# Nanobody variants against an actinomycete DUF4166 protein

The site on this DUF4166 domain-containing protein from Actinomycetes posed a problem of mixed chemistry. It combined a strand rich in small polar residues, charges of both signs and a proline-rich loop. A binder at such a surface has to replace the hydrogen bonds of the water it displaces while covering what nonpolar area is available.

The target sequence: MESIRSLIAAAERDSRLPEGADERFTGYGIMGQPFSSGYLLALRRFPTTSVGPGYTAVWMRRPSGSWIMYTDVPAEVSCPRYFGSALESTSVHRIDVAWADDHRFTVDIADDVGLHWEVTLAATPVTRAMSALASALPAKLWGSPAFLRVMGAVAGPALQAGRIGLVGRVPNGQGFRANPKRMWFISGSTATLQGENLGSLRALPVQTRLGDFWIPQRGIFMMGSSRFDAFDPAAHHPLPGPPD

The starting nanobody (VHH): QVQLVESGGGLVQAGGSLRLSCAASGRVPPYSVMGWYRQAPGKQRELVAAIATNGRIKYGDFVKGRFTISRGNAKNTVYLQMNSLSVEDTAVYYCAAIPPLLWVRNLGLEDGYKYWGQGTQVTVSS

Predicted starting complex, target first:
């Protein structure tokens, strides 16, 4: 059975996009981890995308409810392309992801951000079962909105993560579909922001979302792919604000 | 080292006009936003006006059409035309800029302004 580090290394070396004319992403990350301070952090790593170079992004929700995204490539070819109208700000930084062992990694953003984030992952009978099921299902089912709604409705309770949205629309108007394959729980995590500890792991009082992306109330690390409808400048709203 | 250099401050009678100028020293990429903040003694610093490279503009509520921000022909140059000045406009006016590759929804988000000038005094006499 391959370790998490082996799976990540393989994804970084030989990541492939699903076929199609839409906007496609293959990668992994943390879907969301709320902290007792009221902060929420997420990680997206896409070694391969159809819209630009591979990239890493950190999503941060402040206790006030404001969203910030940090990326290591321009906004228009990364997460802010889809979520920009929901953000207070976004900026380009070096984002370092480093694995300490088979189940633990760190995420660091220096500069004036000052984020240090440690994450420990665990497989459980639930995550192993959900991973086996997701990996065994035919690829064409993951294109069905009805199937994705059912899977989201089942996955939320099964993972004790609140609502899960695998299909819907993002703030710029494009539709999305998620295709998770492997998942793990976050069994432990610490984070400091400019030296201040973000506290213990704790669900937010009210679950949050970005468009139809519901952010899990429990830390989940996931590998898989996602798709967004082809961008149509007449129908979809670009990132508002200053040029890149 | 990049510096923002203000000019055009001074003493003016109430009802009068002043034009402030700001330019970045050195060779630098275009800032995402340039703007003006002011601070009167004993008060918090507040946005006067900001202009982004994509043409977005924001004014502080107190401006009420009296001031106009514009970009100069040279990159990283902005002007603030201040008309109908009153004693309440007396303050130190600071040029400020948001760096390239930092996008903000609210041009008044002070935390996004990473570069600041030394300030220029504007004094409005009655």
């Amino acid at each position: 059975m391959e370790s998490i580090r082996s799976l990540i290394a393989a994804a970084e070396r030989d990541s492939r996009l699903p076929e199609g004319a839409d906007e496609r992403f293959t990668g992994y990350g943390i879907m969301g981890q709320p902290f007792s301070s009221g902060y929420l952090l997420a990680l997206r790593r896409f070694p391969t995308t159809s819209v630009g170079p591979g990239y890493t992004a950190v999503w941060m929700r402040r206790p006030s409810g404001s969203w910030i995204m940090y990326t290591d490539v321009p906004a228009e070819v990364s997460c802010p392309r889809y979520f920009g109208s929901a953000l207070e700000s976004t900026s380009v930084h070096r984002i370092d992801v480093a694995w300490a062992d088979d189940h633990r990694f760190t995420v660091d953003i220096a500069d004036d951000v000052g984020l240090h984030w440690e994450v420990t992952l665990a497989a459980t009978p639930v995550t192993r079962a959900m991973s086996a099921l997701a990996s065994a299902l035919p690829a064409k089912l993951w294109g069905s909105p009805a199937f994705l709604r059912v899977m989201g409705a089942v996955a939320g309770p099964a993972l004790q993560a609140g609502r899960i949205g695998l299909v819907g629309r993002v703030p710029n108007g494009q539709g999305f579909r998620a295709n998770p394959k492997r998942m793990w729980f976050i069994s432990g995590s610490t984070a400091t922001l400019q030296g201040e500890n973000l506290g213990s792991l704790r669900a937010l009082p009210v679950q949050t979302r970005l468009g139809d992306f519901w952010i899990p109330q429990r830390g989940i690390f996931m590998m898989g792919s996602s798709r967004f409808d082809a961008f149509d400048p007449a129908a979809h709203h670009p990132l508002p604000g200053p040029p890149d | 080292q990049v510096q923002l250099v203000e000019s055009g401050g001074g003493l003016v009678q109430a009802g009068g006009s002043l034009r402030l100028s700001c330019a970045a020293s050195g060779r630098v990429p275009p800032y995402s936003v340039m703007g003006w903040y002011r601070q009167a003694p004993g008060k918090q610093r507040e946005l006067v006006a900001a202009i982004a490279t994509n043409g977005r503009i924001k004014y502080g509520d107190f401006v009420k059409g009296r001031f106009t921000i514009s970009r100069g022909n040279a990159k990283n140059t902005v002007y603030l035309q201040m008309n109908s000045l009153s004693v309440e406009d007396t303050a130190v006016y600071y040029c400020a800029a948001i760096p390239p590759l930092l996008w903000v929804r609210n041009l008044g988000l002070e935390d996004g302004y990473k570069y600041w000038g030394q300030g220029t005094q504007v004094t409005v006499s009655s």

None of these nanobodies was made or assayed, so all structures and effects on binding are predictions. Numbering runs sequentially along each chain and follows no antibody scheme. Each step was compared with the parent sequence, meaning the best design up to that point.

## Step 1: N54D

In the nanobody's CDR2, N54 only grazed target G241, P242 and P243. Its mutation to aspartate was predicted to be strongly deleterious and was not kept. The variant could not be placed on the target with confidence. Aspartate adds a charge with little change of shape, but such faint contacts did not explain the size of the loss.

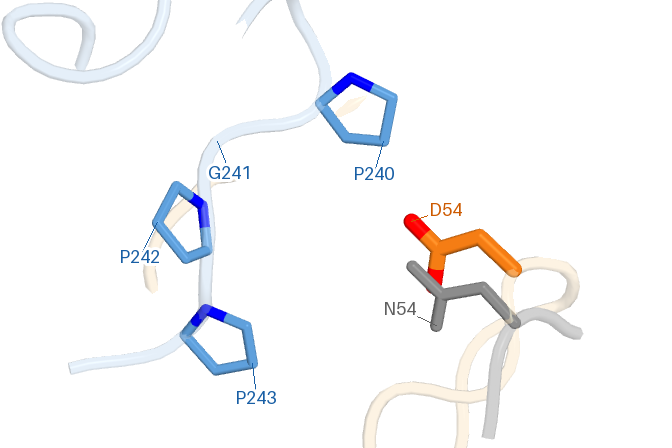
N54D near target P240, G241, P242 and P243, with the old side chain in gray, the new one in orange and target residues in blue. Dashes in these pictures mark polar contacts in a single prediction; the text goes by what most predictions agree on, which may be fewer bonds.

## Step 2: L102V

L102, in CDR3, rested against target S91. Valine in its place was superior by the score, and L102V entered the parent sequence. V102 met the same serine, so no new partner accounted for the gain. Its β-branched side chain may have favored an extended backbone, which would suit a segment hydrogen-bonded along the target strand.

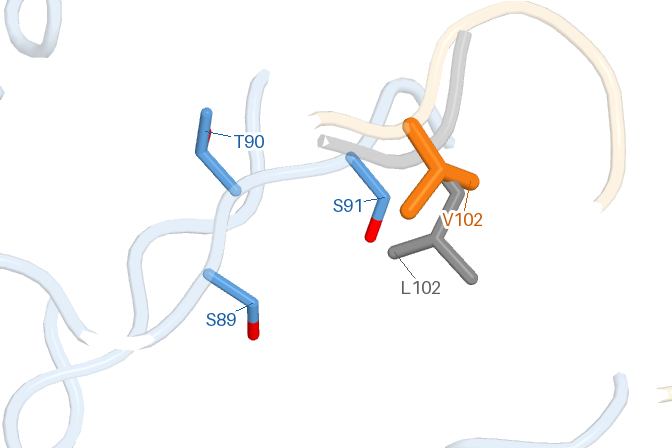
L102V beside target S89, T90 and S91.

## Step 3: N54F and V102S

This step paired phenylalanine for N54, which brushed target P240, with serine for V102, which lay against target S91. Together they were predicted to be deleterious, and neither was retained. F54 leaned on target P242 and S102 still met S91, but the pose shifted and binder W103 lost contact with target L239. Either the added bulk or the loss of valine could have been responsible.

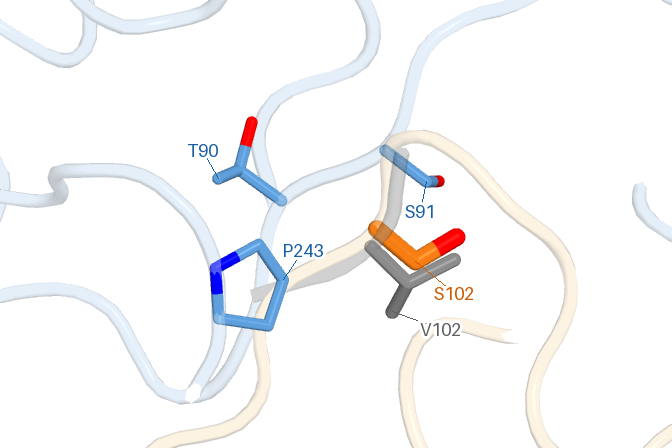
V102S with target T90, S91 and P243.

## Step 4: W103Q

W103 of CDR3 nestled among target L87, S89, T90, L239 and P240, and its backbone hydrogen-bonded to that of T90. The glutamine variant was far inferior by the score, so tryptophan stayed. No reliable binding geometry emerged. A flexible polar amide probably could not replace a broad ring system that linked the target's strand to its C-terminal loop.

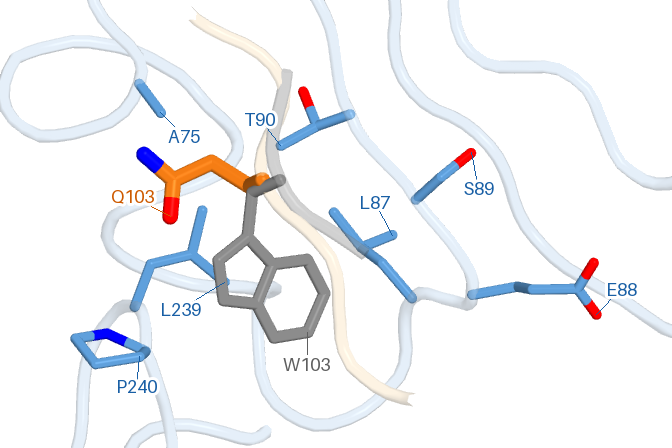
W103Q laid onto the parent's pose, with target L87, S89, T90, L239 and P240.

## Step 5: W103Y

Tyrosine next replaced the same tryptophan, between the target strand and L239 and P240. The predicted effect was strongly deleterious, leaving the parent sequence unchanged. Y103 kept the backbone bond and touched target T90, L239 and P240, but no longer L87 or S89. Binder R105 also stopped resting against target E88. The smaller ring apparently covered too little of this surface.

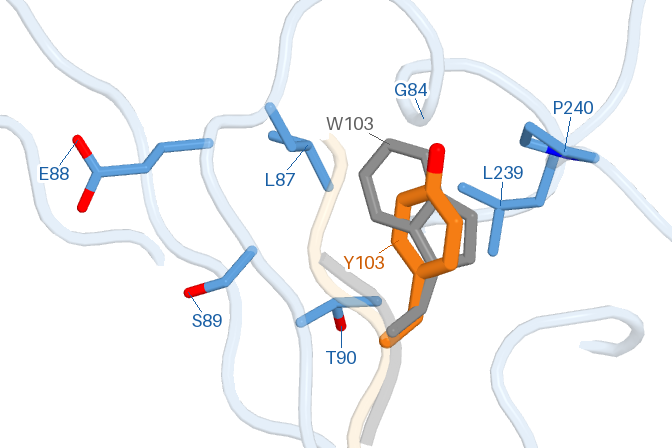
W103Y among target L87, E88, S89, T90, L239 and P240.

## Step 6: I98R

Near the start of CDR3, I98 had no persistent contact with the target. Arginine here proved inferior by the score and was dropped. R98 found no partner either, while binder L109 lost its contact with target E88. The effect was probably indirect, with isoleucine helping to support the shape of the loop.

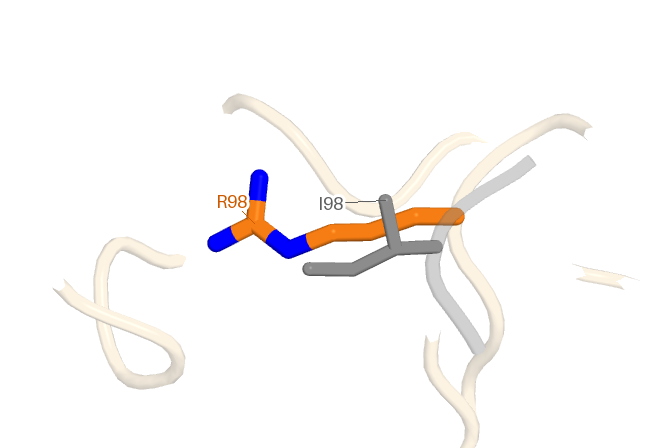
I98R, with no target residue near enough to be drawn.

## Step 7: L101F

L101 of CDR3 lay against target V92, and their backbones shared a hydrogen bond. Phenylalanine was predicted to be deleterious, and the parent sequence kept leucine. F101 preserved these interactions, but binder W103 no longer reached target L239. The larger, stiffer side chain may have nudged the loop enough to disturb the fit further along.

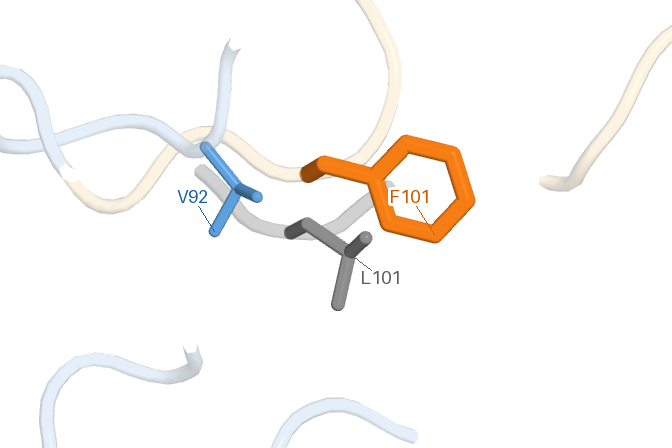
L101F next to target V92.

## Step 8: N54D and D111E

Aspartate replaced N54, at the fringe of target P240, while glutamate replaced D111, a CDR3 residue without a regular target partner. The combination was predicted to be beneficial, and both mutations were carried forward.

D54 still only skimmed P240. E111 formed a salt bridge with target R62, although it also sat near the like charge of target E88. Glutamate's extra methylene plausibly gave the carboxylate the reach it needed. However, D111E was not examined alone, so the gain belonged to the pair. The contacts did not show why N54D had fared so differently on the starting sequence.

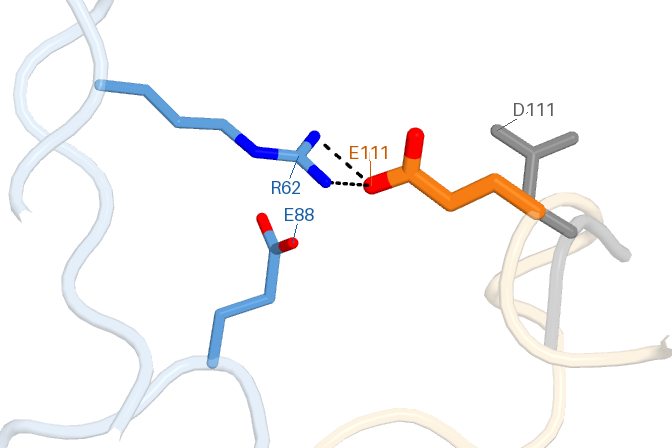
D111E with target R62 and E88.

## Step 9: W103L

In the new parent sequence, W103 still spanned target L87, S89, T90, L239 and P240. Mutation to leucine gave a design far inferior by the score, which was set aside. The modelled complex was too uncertain to assign contacts. Hydrophobic character alone seemed insufficient, presumably because leucine lacks the indole's length and flat face.

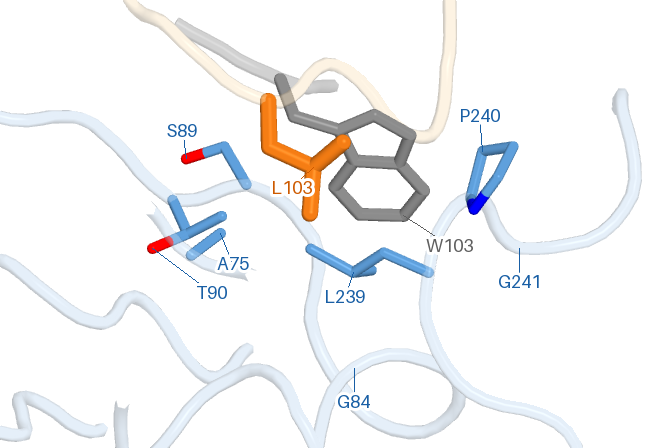
L103 of the W103L variant overlaid on the parent's pose, near target S89, T90, L239 and P240.

## Step 10: W103F

Phenylalanine put a plain benzene ring where W103 bridged the target's strand and C-terminal loop. This mutation was predicted to be highly deleterious and was not adopted. F103 held the backbone bond to target T90 and touched T90 and L239, but gave up L87, S89 and P240. As with tyrosine, a single ring seemed able to fill only part of the space.

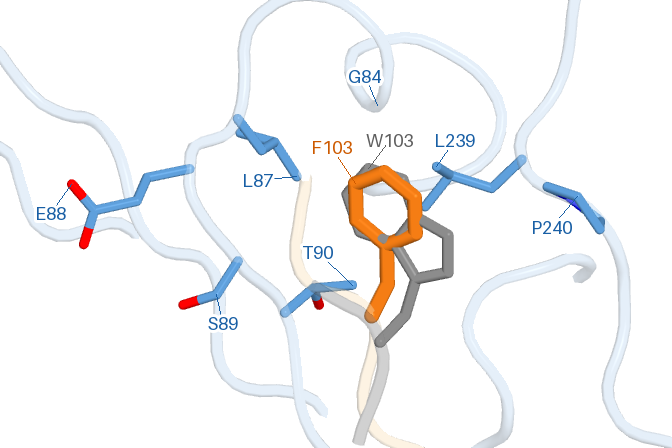
W103F among target L87, S89, T90, L239 and P240.

## Step 11: K58A

K58, in CDR2, made no lasting contact with the target. Trimming it to alanine was predicted to be neutral, and the parent sequence retained lysine. A58 was equally uninvolved, which suggested that neither the charge nor the length of this side chain mattered much to the modelled interface.

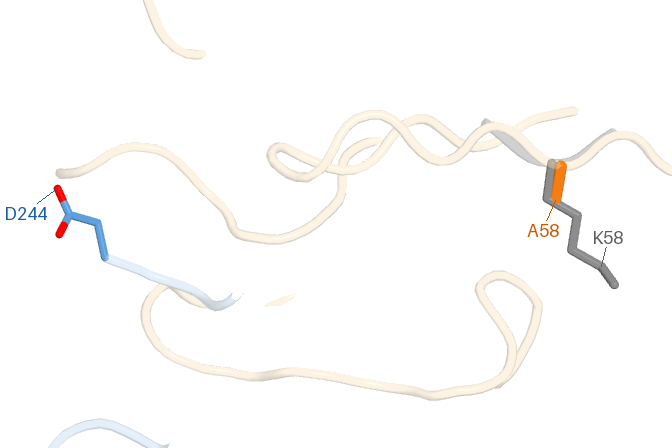
K58A with target D244.

## Step 12: W103Y

Tyrosine was tried again, now alongside D54 and E111, in place of the tryptophan that touched target L87, S89, T90, L239 and P240. By the score the variant was far inferior, and W103 remained. Y103 kept the backbone bond but lay against only T90 and P240, and binder R105 again lost its close fit with target E88. The preference for the larger ring thus appeared to hold in both backgrounds.

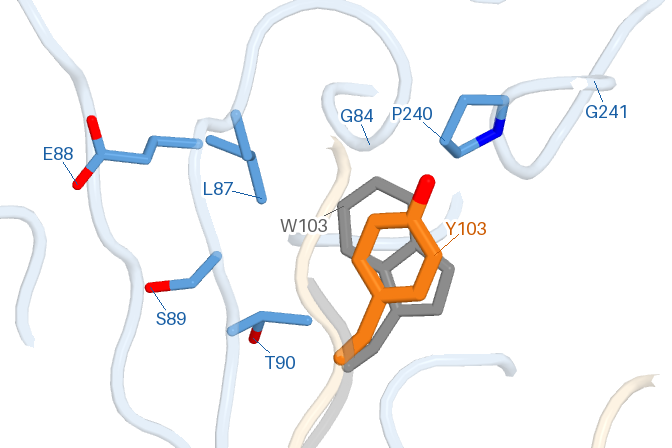
W103Y near target L87, E88, S89, T90 and P240.

## Step 13: G112Y

The nanobody's G112, in CDR3, had no side chain and no consistent target contact. Introducing tyrosine was predicted to be beneficial, and the variant became the parent sequence. Y112 lay against target E88 and S89 and hydrogen-bonded to both. Tyrosine probably suited this polar patch because it could cover surface that glycine left open while still offering a hydrogen-bonding group.

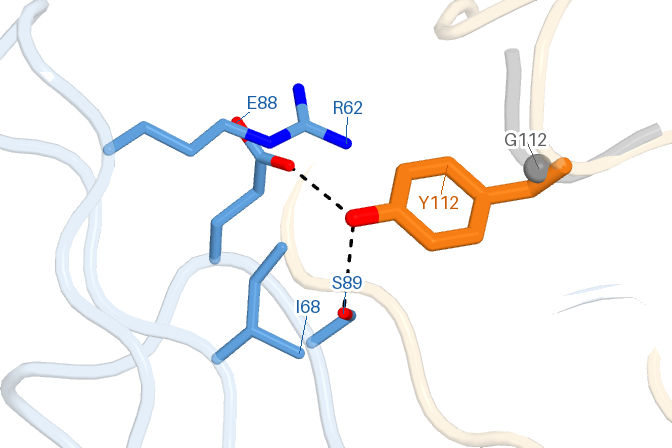
G112Y with target R62, I68, E88 and S89.

## Step 14: V104I

V104 of CDR3 made only glancing contact with target E88 and S89. Isoleucine was about level with it by the score and was not carried forward. I104 did settle against S89, but the extra methyl group presumably gained little from meeting a small polar residue.

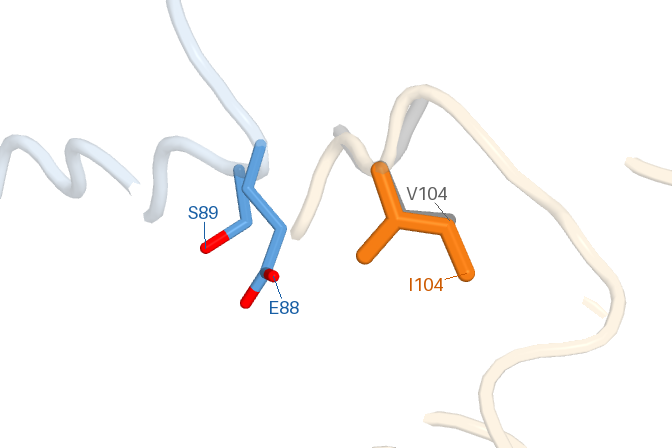
V104I beside target E88 and S89.

## Step 15: R105K

R105 of CDR3 hydrogen-bonded to the backbone of target S85 and L87. It also rested against target E88, with which it shared a backbone hydrogen bond. The prediction for lysine was neutral, so arginine stayed. K105 kept the interactions with S85 and E88 but lost the bond to L87. A long, positively charged donor of either kind seemed adequate near the end of the target's short helix.

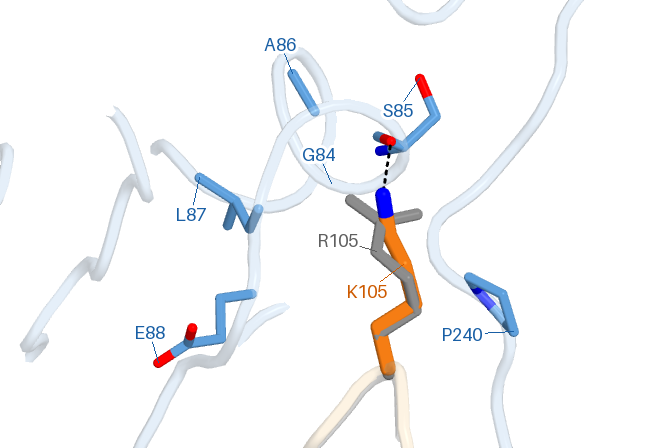
R105K with target S85, A86, L87 and E88.

## The resulting design

The best design came from step 13 and carried N54D, L102V, D111E and G112Y. It was far superior to the starting nanobody by the score, and its interface was predicted with confidence.

Its sequence: QVQLVESGGGLVQAGGSLRLSCAASGRVPPYSVMGWYRQAPGKQRELVAAIATDGRIKYGDFVKGRFTISRGNAKNTVYLQMNSLSVEDTAVYYCAAIPPLVWVRNLGLEEYYKYWGQGTQVTVSS

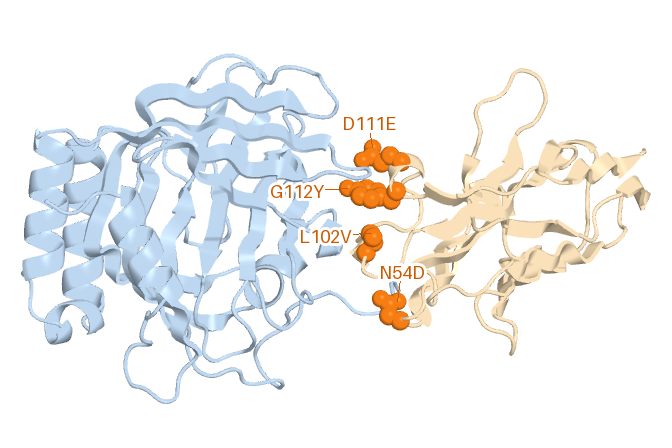
The whole final complex, with the target in pale blue, the binder in pale orange and side chains that differ from the start as orange spheres.

## What this target wants from a binder

The predictions favored a CDR3 that ran along the target's backbone, with binder L101, W103 and R105 hydrogen-bonded to target V92, T90 and E88, respectively. Position 103 was the most demanding of those examined. It called for tryptophan, which reached from target L87 and the strand across to L239 and P240. Beside it, valine was preferred to leucine at 102 and leucine to phenylalanine at 101. Position 104 accepted valine or isoleucine, and 105 accepted arginine or lysine.

Around this core, the predictions favored tyrosine at binder position 112, against target E88 and S89. Glutamate at 111 reached target R62, although its benefit was seen only together with D54. Binder R56 against target G241 and P242, binder L109 against target E88 and binder K114 against target D112 completed the interface, but were not varied.

The predictions argued against smaller side chains at 103, even aromatic ones, and against phenylalanine at 101, arginine at 98 and the combination of F54 with S102. Aspartate at 54 warranted caution, since alone on the starting sequence it was predicted to be strongly deleterious.